The target was a transcription regulator PadR N-terminal domain-containing protein from Bacillota.

Target sequence: MVSSIDLILLGMVYDQPRSAYDIQKHVEYRNLSHWVKISSPSVYKKLRVLEQKGYLMTKRQREGNMPEKSIYSLTREGRKYFHELMHEISAQPFEILFDFNAVVVSLNKVDKEEGLECVQRIAQSLQDTRTYLSMQRDVKKEIPYVGRSILEQQLSVCETLLTWCHTLCEELKSSDGLEKMKELP

Starting minibinder sequence: MLEAFEEFKEALAEVTDEEELDEVFDAFMSFVASHTLNPEDEKEYEYVFQLFEQKYDHFLKNGGFDDDDQ

Computed backbone of the complex, before any changes:
């Protein structure tokens, strides 16, 4: 299984050591849970696993009256693993999967009114997401281009899917859907 | 908000094993993720986060838990 979060975390210390807190704040600032699938709840726990595997190492530091903290840095093995993940993740087959396709494939099993309501709900969800992403783009103009590019990518996907929803609604409106529940080959 | 941080510090002080530490830490991180922090709250967040780090480091260095830590 691919580990996108491992790649992201290794990248955060690629050029310089960072405390676990600094890494956590960078993950929060970039809002990374919206860019990649993250199934684990804690960045800190993943950092400790990467250290246990030998990809990161730590040094203890005390600053003022603050508790002792760990400064994470990339090991030689961690740098090698980073480049392996860059290759492996970028080489993955691209898949287009949306849960709402389960609804779409069944639209020929329901009457026209029910079908239109389903597509309209899908479209409403996409419109809400587009509104959210537009706000994020406007608020986050100062982040690096690679992050801004992901926001533009996601907006383009929403726009494409909304156009598709409109076409699908027009097809449903123009069909005899109530009498078109036919056996597929 | 500072009252919630004090509650997490109290809970942290009472953990006896790494499983309990994970539970308290997960709760702490979920709380922080669900709130907007002002600068003073951000400073306290960093302090408490580092307390969790110290507790994790303690369990690793000692190979176990400090059962009698009062």
């Amino acid at each position: 299984m691919v580990s996108s979060i491992d790649l992201i975390l290794l990248g955060m210390v690629y050029d310089q050591p960072r405390s676990a807190y600094d890494i956590q704040k960078h993950v929060e600032y970039r809002n990374l849970s919206h860019w990649v699938k993250i199934s684990s709840p804690s960045v800190y726990k993943k950092l400790r696993v990467l250290e246990q595997k030998g990809y990161l190492m730590t040094k203890r530091q005390r600053e003022g009256n603050m508790p002792e903290k760990s400064i994470y840095s990339l090991t030689r093995e961690g740098r090698k693993y980073f480049h392996e993940l860059m290759h492996e993740i970028s080489a993955q087959p691209f898949e287009i999967l949306f849960d709402f396709n389960a609804v779409v494939v069944s639209l020929n099993k329901v009457d026209k009114e029910e079908g239109l309501e389903c597509v309209q709900r899908i479209a409403q969800s996409l419109q809400d997401t587009r509104t959210y992403l537009s706000m994020q783009r406007d608020v986050k103009k100062e982040i690096p281009y690679v992050g801004r590019s992901i926001l533009e990518q996601q907006l383009s996907v929403c726009e494409t899917l909304l156009t598709w929803c409109h076409t699908l609604c027009e097809e449903l409106k123009s069909s005899d859907g109530l009498e078109k529940m036919k056996e597929l080959p | 908000m500072l009252e919630a941080f004090e509650e997490f510090k109290e809970a942290l002080a009472e953990v006896t094993d790494e499983e309990e530490l994970d539970e308290v830490f997960d709760a702490f991180m979920s709380f922080v993720a669900s709130h907007t922090l002002n600068p003073e709250d951000e400073k306290e967040y960093e302090y408490v986060f580092q307390l969790f780090e110290q507790k994790y480091d303690h369990f690793l260095k000692n190979g176990g838990f400090d059962d009698d830590d009062q």

All structures and binding effects described here are computed estimates that await experimental testing.

With the binder substitutions E53→D/Y56→W, the predicted interface was about as stable as before. The shorter D53 kept the contacts of E53 with target Y44 and S70 and added a salt bridge to target R60, while W56 lay against target Y44 as the tyrosine had. Binder E42, however, lost its hydrogen bond to target Y21. Gains and losses may have cancelled, and the starting design remained the parent.

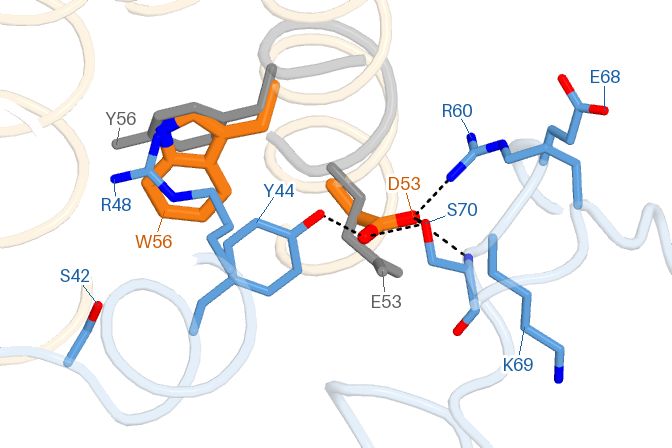
E53→D/Y56→W near target Y44, R60 and S70, with old side chains in gray, new ones in orange and target residues in blue. Each close-up shows one of several predicted models, with close polar atoms joined by dashes; a bond that most other predictions lack is treated as absent in the text.

The Q54→L/Y56→F variant was predicted to be beneficial and became the parent. In binder helix 3, Q54 had only grazed target R62, P67 and E68, whereas leucine settled against the latter two. F56 still met target Y44 without the hydroxyl, and binder F25 and M29 gained contact with target S42. A more hydrophobic face may have suited the target's proline and tyrosine rings, although neither substitution was tested alone.

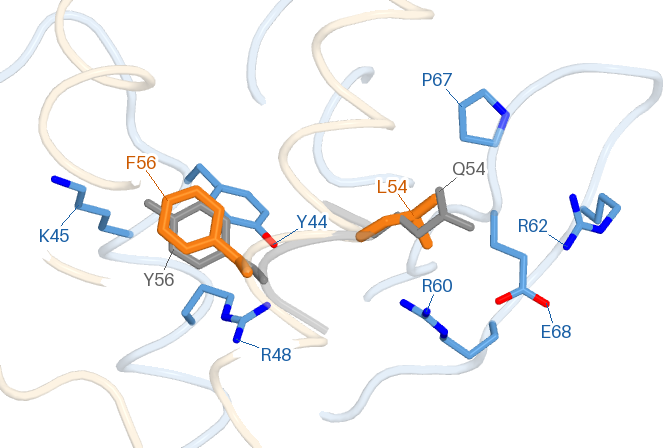
Q54→L/Y56→F beside target Y44, P67 and E68.

M29→W/F49→Y/L60→F improved predicted binding and was carried forward. In helix 2, M29 had touched target Q24 and S42; the broader tryptophan covered target Y21, Q24, K25 and S40 and hydrogen-bonded to E28. Y49 gave up target Y44 but stayed against A20, Y21 and Q24, adding hydrogen bonds to Q24 and the A20 backbone. F60 rested on target R48 and Q52, which leucine had scarcely reached. The binder also shifted, bringing its E18 to target K45 and its D22 to target P41. Aromatic side chains combining broad contact with hydrogen bonding appeared to suit this surface, but the gain belonged to the set.

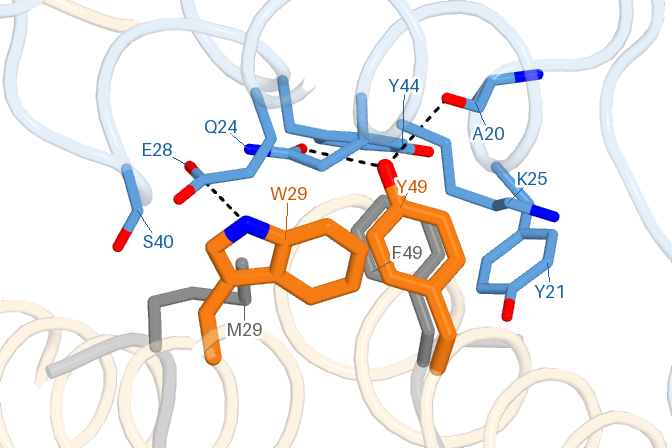
M29→W/F49→Y among target A20, Y21, Q24, K25 and E28.

Introducing D26→E/Q70→R into the binder left computed binding essentially unchanged. Position 26 exchanged a hydrogen bond to target S40 for contact with P41, and the terminal arginine only brushed target M1, where glutamine had lacked a stable partner. This looked like an even trade, and the parent was retained.

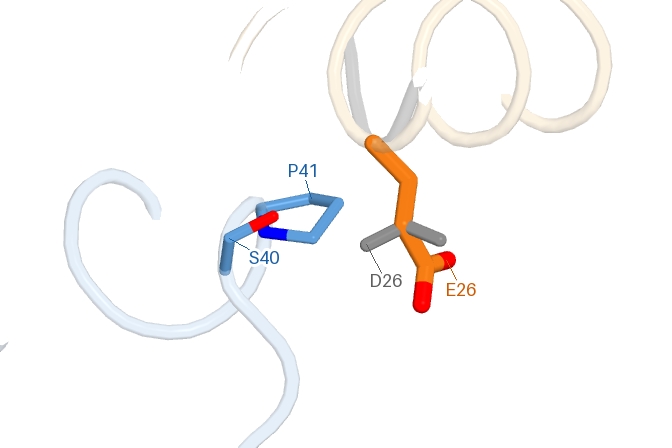
D26→E next to target S40 and P41.

The E18→I/Y45→M/E53→Y variant was expected to bind less strongly and was set aside. Y53 extended the contacts of E53 to target A20 and Y72, and M45 touched target K25 as well as Y21. Isoleucine, however, could not replace the salt bridge from E18 to target K45, and binder K61 came close to the similarly charged target R60. Removing acidic residues opposite a basic surface may have cost more than the added packing returned.

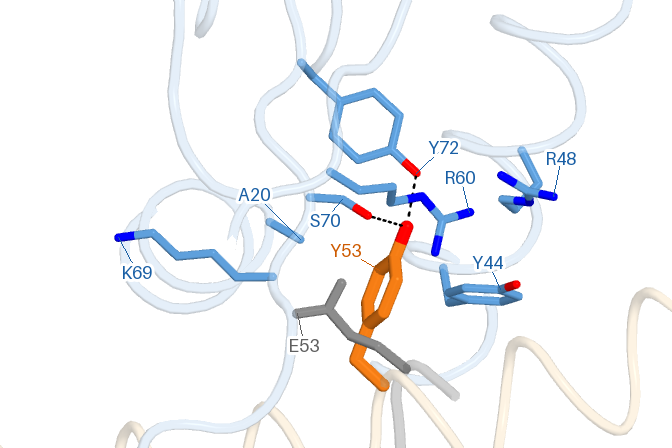
E53→Y with target A20, Y44, S70 and Y72.

The binder with Y45→F/L54→Q/F56→Y underperformed the parent in the predictions. F45 largely withdrew from target Y21, and Y56 kept target Y44 and K45 but lost P41. Position 54 was marginal with either side chain. Binder D26 also lost its hydrogen bond to target S40, so a loosening spread over both contacting helices was a plausible cause.

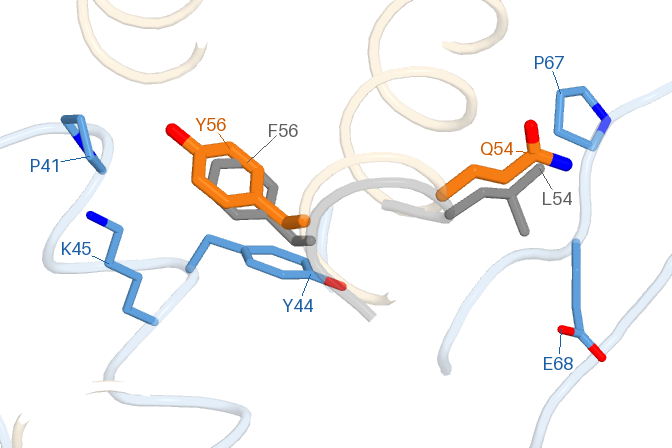
L54→Q/F56→Y near target P41, Y44, K45 and P67.

After F25→Q/D26→Q/D69→F, the modelled interface was far less stable. The F25 ring had lain across target Q24, S40 and P41, whereas glutamine instead formed a hydrogen bond to target Y44. Q26 lost the bond to target S40, F69 in the tail left target I5, and the salt bridge from binder E18 to target K45 disappeared. Together these changes suggested that helix 2 was less well seated.

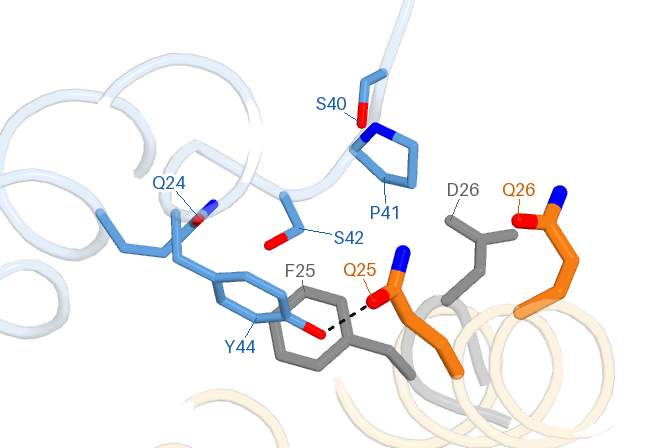
F25→Q/D26→Q opposite target Q24, S40, P41 and Y44.

For D26→E/Y45→H/L54→Q, the computed verdict was favorable, and this variant became the parent. E26 hydrogen-bonded to the backbone of target S40, the residue D26 had also engaged. H45 preserved the tyrosine's contact with target Y21 and added a hydrogen bond to it, while position 54 remained at the fringe of target P67. A compact polar ring may fit well beside target Y21. Its contribution was not isolated, though, as the other two substitutions had previously appeared only in different combinations.

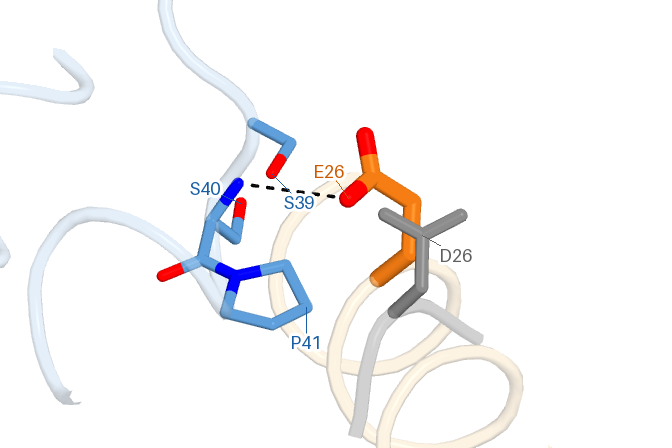
D26→E alongside target S39, S40 and P41.

D22→P/E46→D severely impaired predicted binding. The variant could not be placed reliably on the target, so its contacts were unknown. In the parent, D22 touched target P41 and paired with K45, while E46 lay against target Y21 and M66. Proline lacks both the charge and the backbone amide hydrogen used in a helix, and may have distorted helix 2; shortening residue 46 could also have contributed.

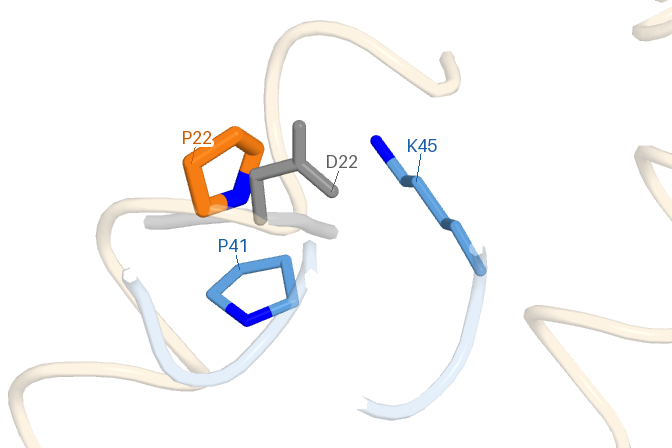
D22→P near target P41 and K45, with the variant overlaid on the parent's pose.

Placing F25→M/A33→G/Q54→A in the binder weakened modelled binding. None of the new residues held a persistent contact, but A33 and Q54 had been peripheral already, whereas F25 had covered target Q24, S40 and P41. Binder Y49 also lost its bond to the target A20 backbone, and binder F56 left target P41. Flexible methionine seemed a poor replacement for the ring despite being hydrophobic.

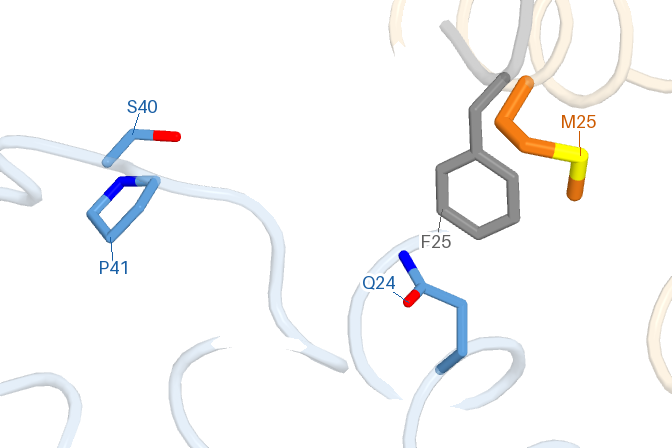
F25→M with target Q24, S40 and P41.

The E42→P/F65→H/D66→E variant was predicted to bind much less strongly. Proline removed the salt bridge from E42 to target K25 and only skimmed target Y21. The two tail substitutions gave up no more than glancing contact with target V49. The lost charge pair, perhaps compounded by a proline in helix 3, was therefore the likelier explanation.

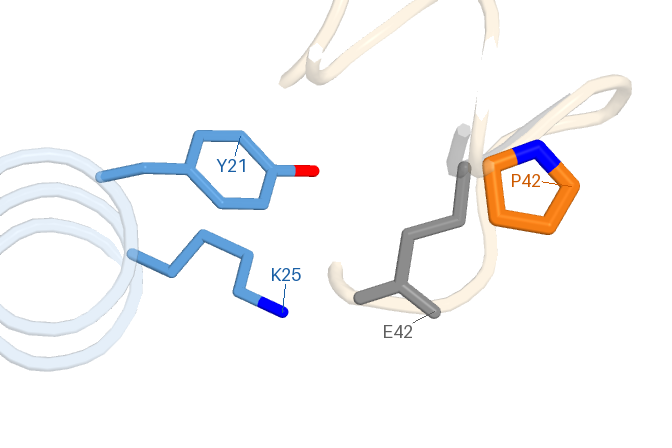
E42→P beside target Y21 and K25.

The binder carrying E42→D/Y49→R fell far short of the parent in the calculations. No dependable bound arrangement emerged, leaving only the old contacts to interpret. Aspartate may have been too short to reach target K25 as E42 had. Arginine, meanwhile, put a flexible cation where the Y49 ring had fitted against target A20, Y21 and Q24, on a face already rich in positive charge.

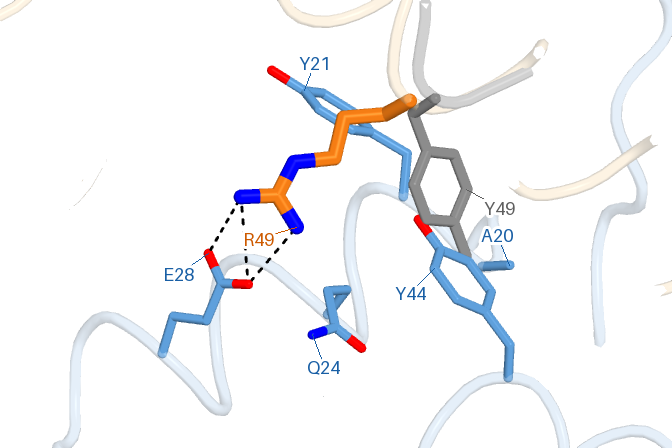
Y49→R among target A20, Y21, Q24 and E28.

The interface following E53→R/F65→A/Q70→N was computed to be much less stable. E53 had rested on target Y44 and hydrogen-bonded to S70, but R53 paired with target E28 in a different binding arrangement. The tail residues had contributed little or no contact before and made none steadily afterward. Charge reversal near target R48 and R60 plausibly disfavored the original placement.

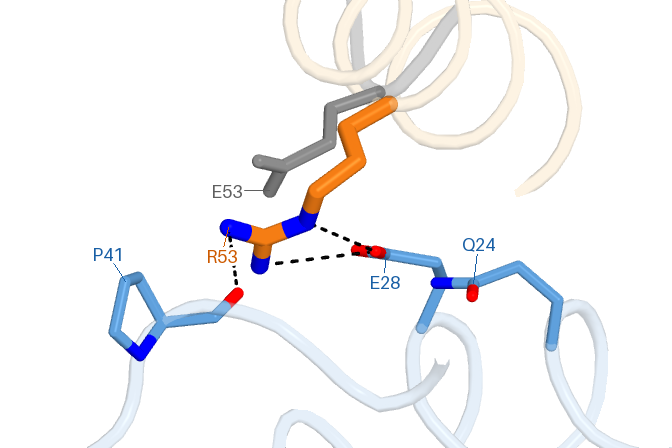
E53→R near target Q24, E28 and P41, with the parent overlaid on the variant's pose.

Assessment of F25→I/H45→W/E53→W predicted a strongly detrimental effect. W53 kept target Y44 and S70 and also reached A20, L47 and Y72. However, I25 traded the phenylalanine's contacts for target Y44, and bulky W45 lost the histidine's hydrogen bond and most of its contact with target Y21. Binder Y49 and D57 lost their bonds to target A20 and Y44, respectively. Extra packing at one position apparently did not offset the disruption elsewhere.

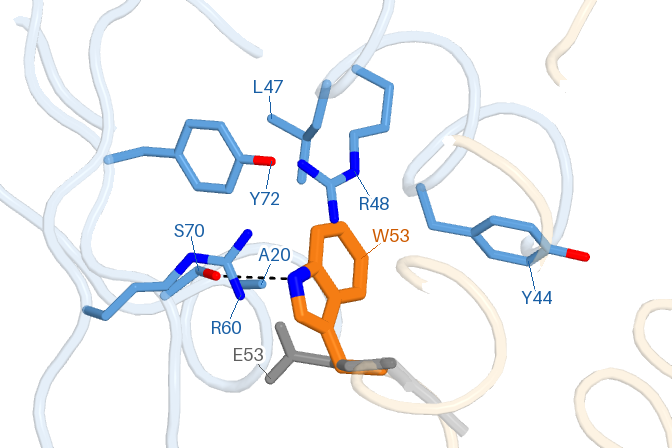
E53→W with target A20, Y44, L47, S70 and Y72.

E18→K/F25→T/Q70→H was expected to impair binding greatly. Lysine abolished the salt bridge to target K45, which it would tend to repel, and the small threonine kept none of the contacts of F25 with target Q24, S40 and P41. Position 70 stayed unengaged, and binder F56 again left target P41. Helix 2 had probably lost an electrostatic and a hydrophobic anchor together.

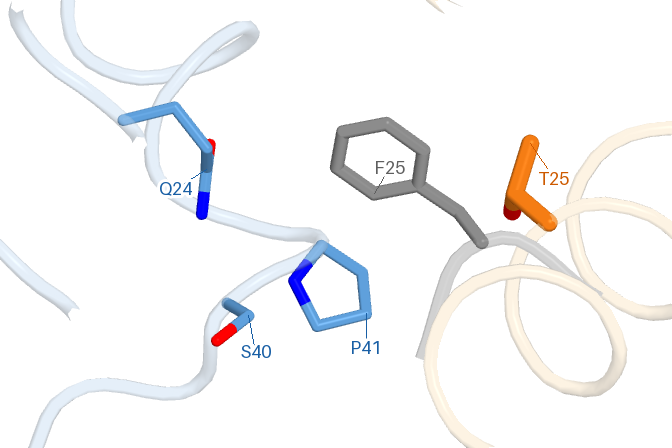
F25→T opposite target Q24, S40 and P41.

In the binder, F25→L/E53→D/F65→Y sharply weakened predicted binding to the target. L25 touched target S40 and Y44 but no longer Q24 or P41. D53 left target Y44, stayed bonded to S70 and gained salt bridges to R48 and R60, while position 65 remained peripheral. Binder H45 and Y49 lost their hydrogen bonds to target Y21 and A20. Because E53→D had been tolerated earlier, the missing F25 ring was the more likely cause, although that comparison involved another parent and another accompanying substitution.

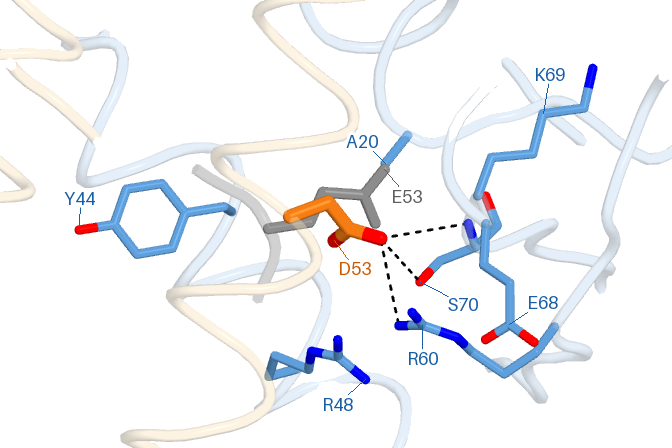
E53→D near target Y44, R48, R60 and S70.

The best design overall was the one obtained with D26→E/Y45→H/L54→Q, and its confidently modelled complex ranked far above that of the starting binder. With position 54 restored to glutamine, it differed from the start by D26→E/M29→W/Y45→H/F49→Y/Y56→F/L60→F.

Final binder sequence: MLEAFEEFKEALAEVTDEEELDEVFEAFWSFVASHTLNPEDEKEHEYVYQLFEQKFDHFFKNGGFDDDDQ

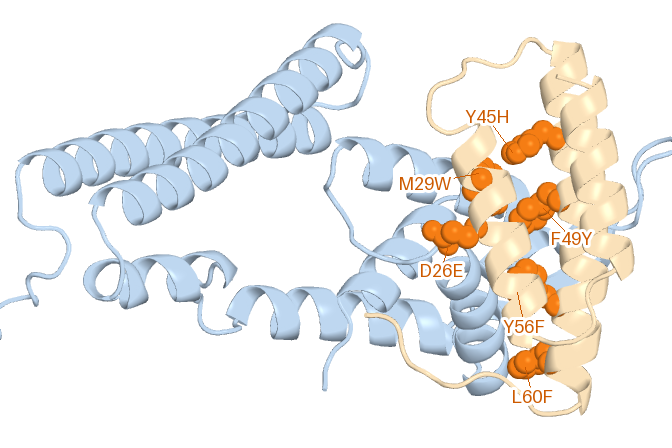
The whole final complex, with the target in pale blue, the binder in pale orange and side chains that differ from the start as orange spheres.

Taken together, the predictions favored an aromatic face on binder helices 2 and 3. Binder F25 covered target Q24, S40 and P41; binder W29, H45 and Y49 gathered around target Y21, the latter two supplying hydrogen bonds; binder F56 met target P41, Y44 and K45; and binder F60 met target R48 and Q52. Acidic side chains were favored around this core, with binder E18 and D22 facing target K45, binder E42 facing target K25, and binder D57 facing target R48 and R60. Binder E26 and E53 provided hydrogen bonds to target S40 and S70, respectively, whereas position 54 and most of the tail made little contact.

The predictions disfavored every variant that replaced F25, removed the negative charge at binder position 18 or 53, introduced proline into a contacting helix, or put arginine in place of Y49. Since substitutions always came in groups, these preferences remained inferences. New packing or salt bridges repeatedly failed to rescue variants that had given up an existing aromatic or acidic anchor.